An isoleucine lies on a helix of the target, ribosomal protein bL28 from Rickettsia akari, with aromatic side chains of an 87-residue minibinder gathered around it. None of these binders has been made or assayed; structures and binding effects alike are predictions.

Target sequence: MSRKCELTGVGVLYGNNVSHSQRKTRRRFEPNLRSVKFTSDITAGKYRLSVNARCISSVEKAGGFDAYILQADDNVLSSNARAIKKKIIQTKTAKSL

Starting binder: RITIEFDSIQEQRDFVQWFIYEALAVIAAELGTDSPFVIRTLAHLRRLYDLADRADTEAELHRYFLEAIRFFDENDDLAEEIRRRQQ

In silico complex, binder last:
Amino acid sequence: MSRKCELTGVGVLYGNNVSHSQRKTRRRFEPNLRSVKFTSDITAGKYRLSVNARCISSVEKAGGFDAYILQADDNVLSSNARAIKKKIIQTKTAKSL
Amino acid sequence: RITIEFDSIQEQRDFVQWFIYEALAVIAAELGTDSPFVIRTLAHLRRLYDLADRADTEAELHRYFLEAIRFFDENDDLAEEIRRRQQ
Repeated sequence: MSRKCELTGVGVLYGNNVSHSQRKTRRRFEPNLRSVKFTSDITAGKYRLSVNARCISSVEKAGGFDAYILQADDNVLSSNARAIKKKIIQTKTAKSL
Repeated sequence: RITIEFDSIQEQRDFVQWFIYEALAVIAAELGTDSPFVIRTLAHLRRLYDLADRADTEAELHRYFLEAIRFFDENDDLAEEIRRRQQ
């Protein structure tokens, strides 16, 4: 199972230290992820995403959740994040009309 | 700017302390612990962690979070500069 930061795509590395001594040592190289509830100013919706700390800094630097996700490459976003981005775009477009 | 919803001040404290801890880990891993600059930055972040542990208000926790972001951003910029020099 692979878990990634939903906004930056930074992944979890799973490594097993399997030795000839037959002891299984599970060693996980994880970015520490935290479930965080973001609020979108555009949709007024609240969206829970699993993210790492660098992501939080990047979102703040971008000027907020909406600003970050609208600029993000869809290829690095999780399917959940892409759905949220689509909702934000649709709401933004509707308000422009 | 960033708007994160917390269900309690304790959830907010846990989030801020998690962020500070992760910042400490990233800075130590990327820049090492031998530089006087890095040593001071880690000391500041450790102090912020302790302040967050004792904070009684949302405003205090928010302030410590913003300070921690600033230290994290400053060290990210330094790491980028170091990588450029090593090409």

That isoleucine is target I56, contacted by binder F15, W18 and F19 from helix 1 and F65 from helix 3. The binder's first strand pairs with the target backbone at K37 and T39. Each trial is compared with the reference, the best design so far, beginning with the starting binder.

## Trial 1: D14Y/W18S/F72D

The predicted effect of D14Y/W18S/F72D is strongly negative. Binder W18 rests against target R34, N52, A53 and I56, whereas serine only grazes R34, as does either residue at binder position 14. Binder F72 covers target A53, R54 and S57; aspartate offers just a salt bridge to R54. The pose shifts, plausibly because two aromatic surfaces disappear together.

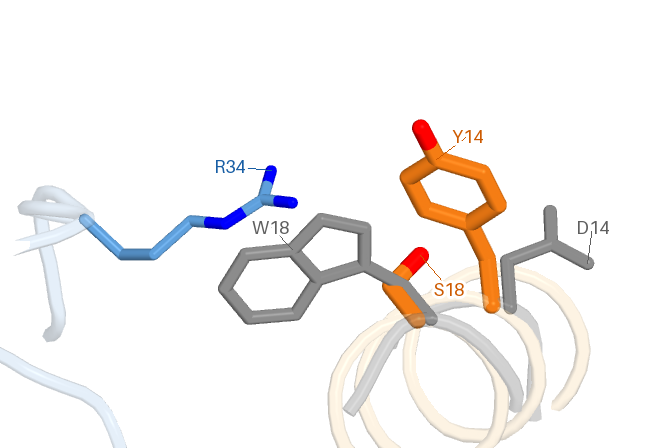
W18S and D14Y near target R34, with the old binder overlaid on the new pose; old side chains are gray, new ones orange and target residues blue. Each close-up shows one of several predicted models, with close polar atoms joined by dashes; a bond that most other predictions lack is treated as absent in the text.

## Trial 2: I4L

I4L is expected to leave affinity about the same. On the binder strand, leucine keeps the contact with target F38 but loses V36, while salt bridges rearrange elsewhere. The site seems to accept either similarly sized hydrophobic residue. The reference keeps I4.

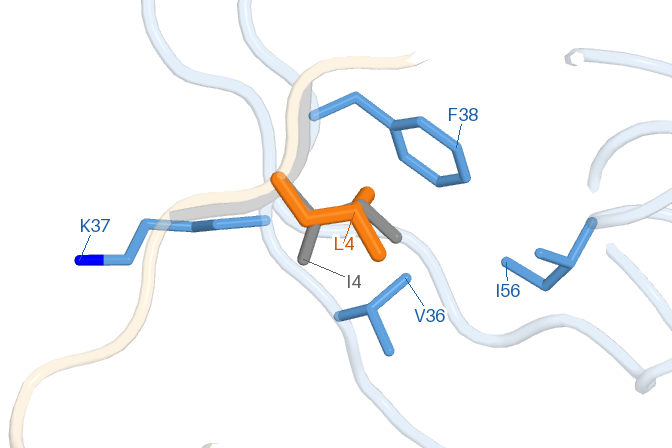
I4L beside target V36, K37, F38 and I56.

## Trial 3: W18S/E22Y/D73L

W18S/E22Y/D73L is expected to reduce affinity sharply. It removes the tryptophan and the carboxylates of binder E22 and D73, which hydrogen-bond to target N32 and S57 respectively. The variant cannot be placed reliably on the target, so its new contacts are unknown.

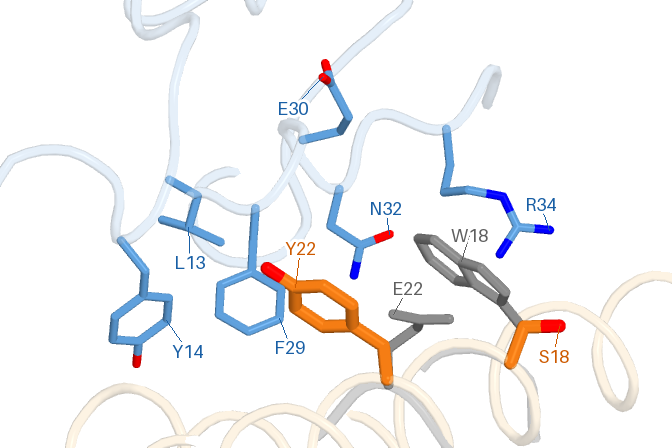
E22Y and W18S, with the old binder overlaid on the new pose, near target F29, E30, N32 and R34.

## Trial 4: I2L/I4L/F72Y

For I2L/I4L/F72Y, the predicted effect is roughly neutral. Both leucines preserve the packing around target F38, although binder position 2 loses its backbone hydrogen bond to target E60. Tyrosine covers the same surface as binder F72 and adds a hydrogen bond to the target R54 backbone, while binder E30 loses its salt bridge to R54. These differences may cancel, and none is kept.

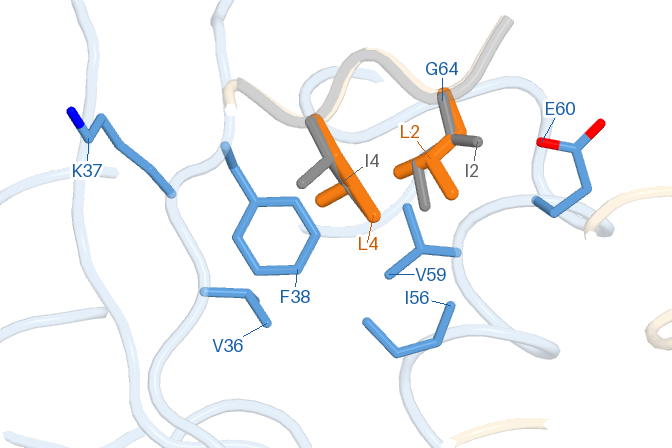
I2L and I4L against target V36, F38, V59 and E60.

## Trial 5: I2R/W18T/D76Q

I2R/W18T/D76Q has a large negative predicted effect. Arginine gives up the hold of binder I2 on target F38, V59 and E60, a partly nonpolar patch likely to disfavor a charged group. Threonine reaches only target R34, and glutamine, replacing an unengaged aspartate, merely brushes target T25 and R27. The binder shifts, probably through the lost packing.

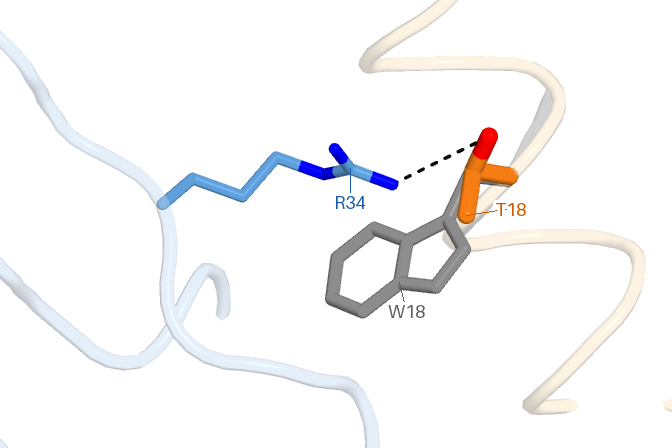
W18T near target R34, with the old binder overlaid on the new pose.

## Trial 6: T3R

T3R is expected to enhance affinity slightly. This strand residue retains its backbone pairing and packing with target T39, and the longer, positive side chain now reaches target D41. Binder E5 loses its salt bridge to target K46, which may limit the gain. T3R enters the reference.

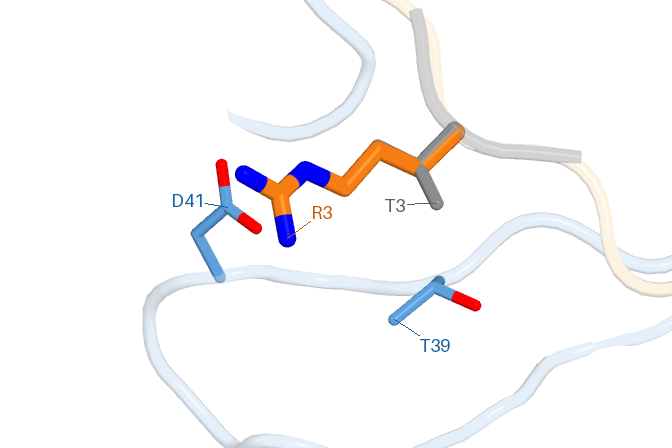
T3R beside target T39 and D41.

## Trial 7: I2L/I69L/D73S

The predicted effect of I2L/I69L/D73S is positive. Binder L2 still lies against target F38, V59 and E60, though without the I56 contact or backbone hydrogen bond. On binder helix 3, L69 touches target S57 as well as E60, and S73 preserves the hydrogen bond to S57. Salt bridges appear from binder E11 to target R48 and from binder D77 to target K61. The helices may fit together better, but no single change can be credited. All three carry forward.

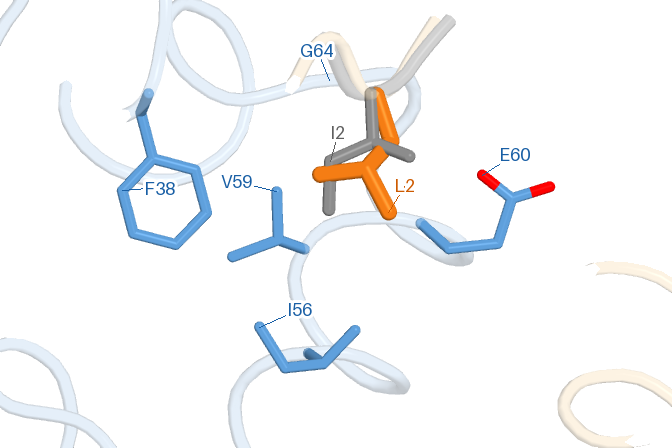
I2L among target F38, I56, V59 and E60.

## Trial 8: D76L

D76L is expected to enhance affinity. On binder helix 3, a salt bridge to target R54 gives way to packing against the same residue. Arginine has a hydrocarbon stem, and covering it may be worth more than an ion pair that competes with water. This variant becomes the reference.

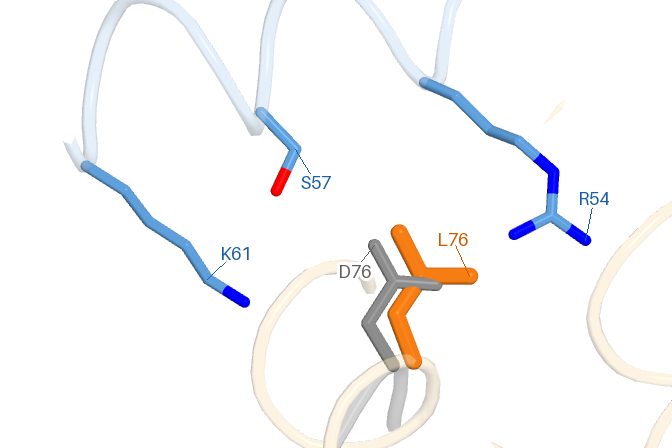
D76L near target R54, S57 and K61.

## Trial 9: W18T

With W18T alone, the predicted effect is negative. The reference tryptophan hydrogen-bonds to the target P31 backbone and spans R34, N52 and A53; threonine scarcely reaches R34. Binder E22 gains polar contacts with target R34 and A53, apparently too little to replace the broad ring.

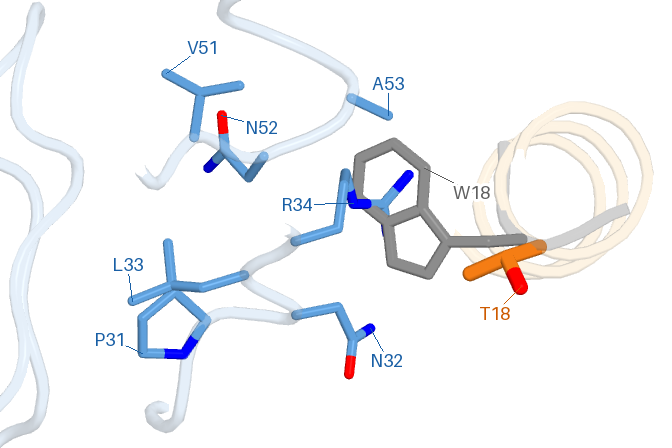
W18T facing target P31, R34, N52 and A53.

## Trial 10: V26Q

V26Q makes little difference to predicted affinity. On binder helix 1, glutamine turns a glancing contact with target R54 into a hydrogen bond, while binder F72 loses contact with target S57. The new bond may only repay the cost of displacing water. The reference stands.

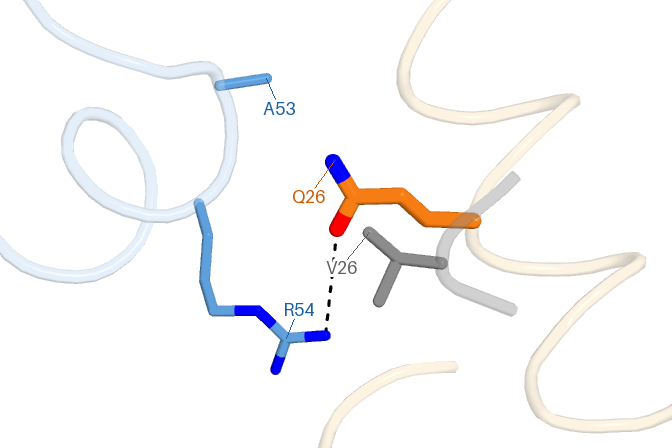
V26Q beside target A53 and R54.

## Trial 11: W18Y/V26W/L76E

The combination W18Y/V26W/L76E is predicted to be about neutral. Tyrosine lies against target N32 and R34 and hydrogen-bonds to the N32 and A53 backbones. Binder W26 packs against target R54, which valine hardly reaches. Binder E76 exchanges leucine's packing for salt bridges to target R54 and K61 and a hydrogen bond to S57, as binder E30 and S73 lose their bonds to R54 and S57. Gains may mask losses, and the set is not kept.

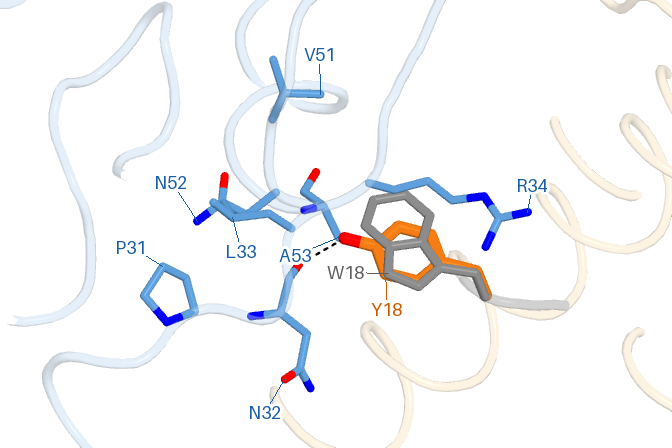
W18Y facing target P31, N32, R34 and A53.

## Trial 12: L2W/Y21V/A25S

L2W/Y21V/A25S is expected to reduce affinity. Tryptophan keeps leucine's partners and adds target G64. On binder helix 1, valine loses the packing of Y21 against target R27 and E30, while position 25 has no stable contact before or after. The lost tyrosine is a plausible cause, but bulk at position 2 or serine's lower helix propensity could contribute.

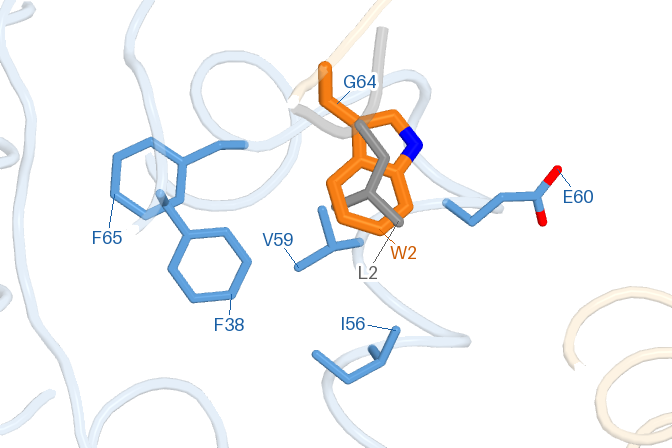
L2W among target F38, V59, E60 and G64.

## Trial 13: L2Y

L2Y has a negative predicted effect. Tyrosine keeps target V59 and E60 but loses F38, and the neighboring binder R3 loses its packing with target T39 and salt bridge to D41. The ring seems to fit less well than leucine, unsettling the start of the strand.

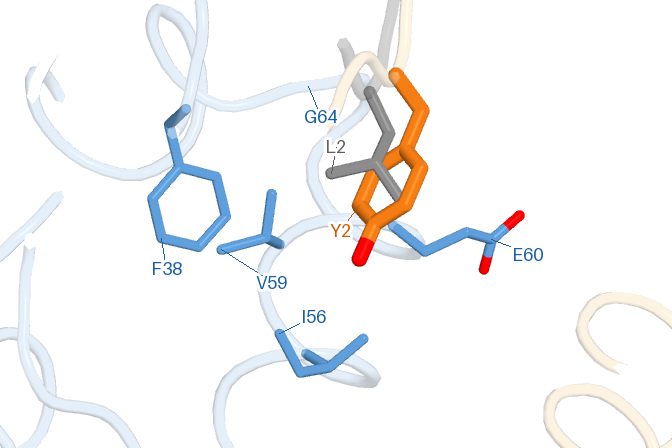
L2Y near target F38, V59 and E60.

## Trial 14: I4L/Y21R/E30L

Predicted affinity is essentially unchanged by I4L/Y21R/E30L. Binder L4 retains target V36 and F38. Arginine loses the tyrosine's contacts with target R27 and E30, and binder L30 gives up the salt bridge to target R54, against which binder V26 now packs. The lost contacts thus appear dispensable in this combination, which cautions against blaming Y21V alone in trial 12. The reference stays.

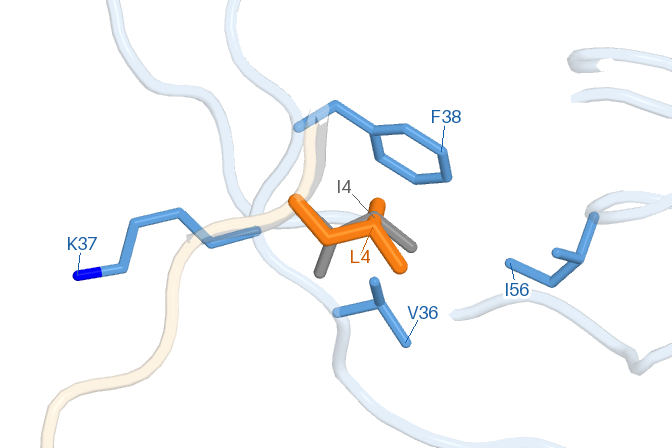
I4L beside target V36, K37, F38 and I56.

## Trial 15: I4V/W18F/E22F

The predicted effect of I4V/W18F/E22F is strongly negative. Valine shortens the side chain facing target V36 and F38, binder F18 cannot donate tryptophan's hydrogen bond to target P31, and binder F22 puts a ring where glutamate meets target A53. No dependable pose emerges, so contacts cannot identify the cause.

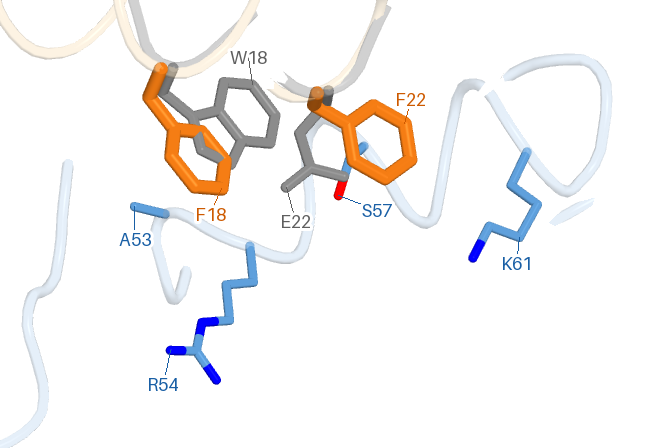
W18F and E22F, with the old binder overlaid on the new pose, near target A53, R54, S57 and K61.

## The final design and the target's preferences

The best design is that of trial 8, carrying I2L/T3R/I69L/D73S/D76L. Its predicted advantage over the start is large, and its interface is modelled with confidence.

Final binder: RLRIEFDSIQEQRDFVQWFIYEALAVIAAELGTDSPFVIRTLAHLRRLYDLADRADTEAELHRYFLEALRFFSENLDLAEEIRRRQQ

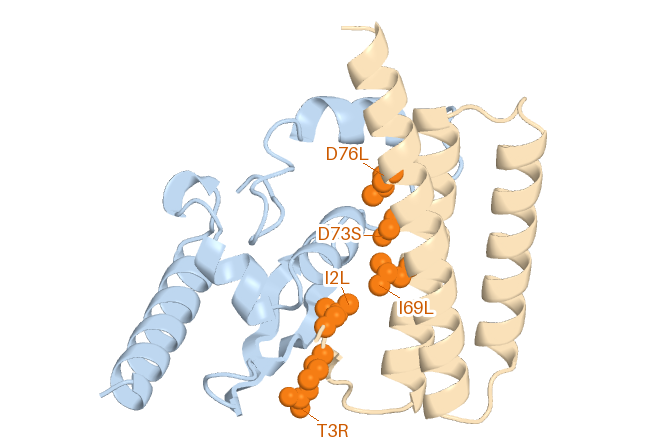
The final complex, with the target pale blue, the binder pale orange and side chains that differ from the start as orange spheres.

The predictions favor a binder strand paired with target K37 and T39, with leucine or isoleucine at binder positions 2 and 4 against target F38. Arginine at position 3 adds a little, probably through target D41. Binder F15, F19 and F65 cover target I56, though they are never varied.

Binder position 18 favors tryptophan beside target R34, with tyrosine tolerated in one combination. Along target R54, S57 and E60, the favored helix 3 has an aromatic residue at 72, leucine at 76, and L69 and S73, whose benefit is seen only together with L2.

The predictions argue against small polar residues at position 18 and tyrosine at position 2; tryptophan and arginine at position 2 also appear only in poorer combinations. Extra polar contacts with target R54 bring no evident gain, whereas nonpolar packing against it from position 76 is expected to enhance affinity.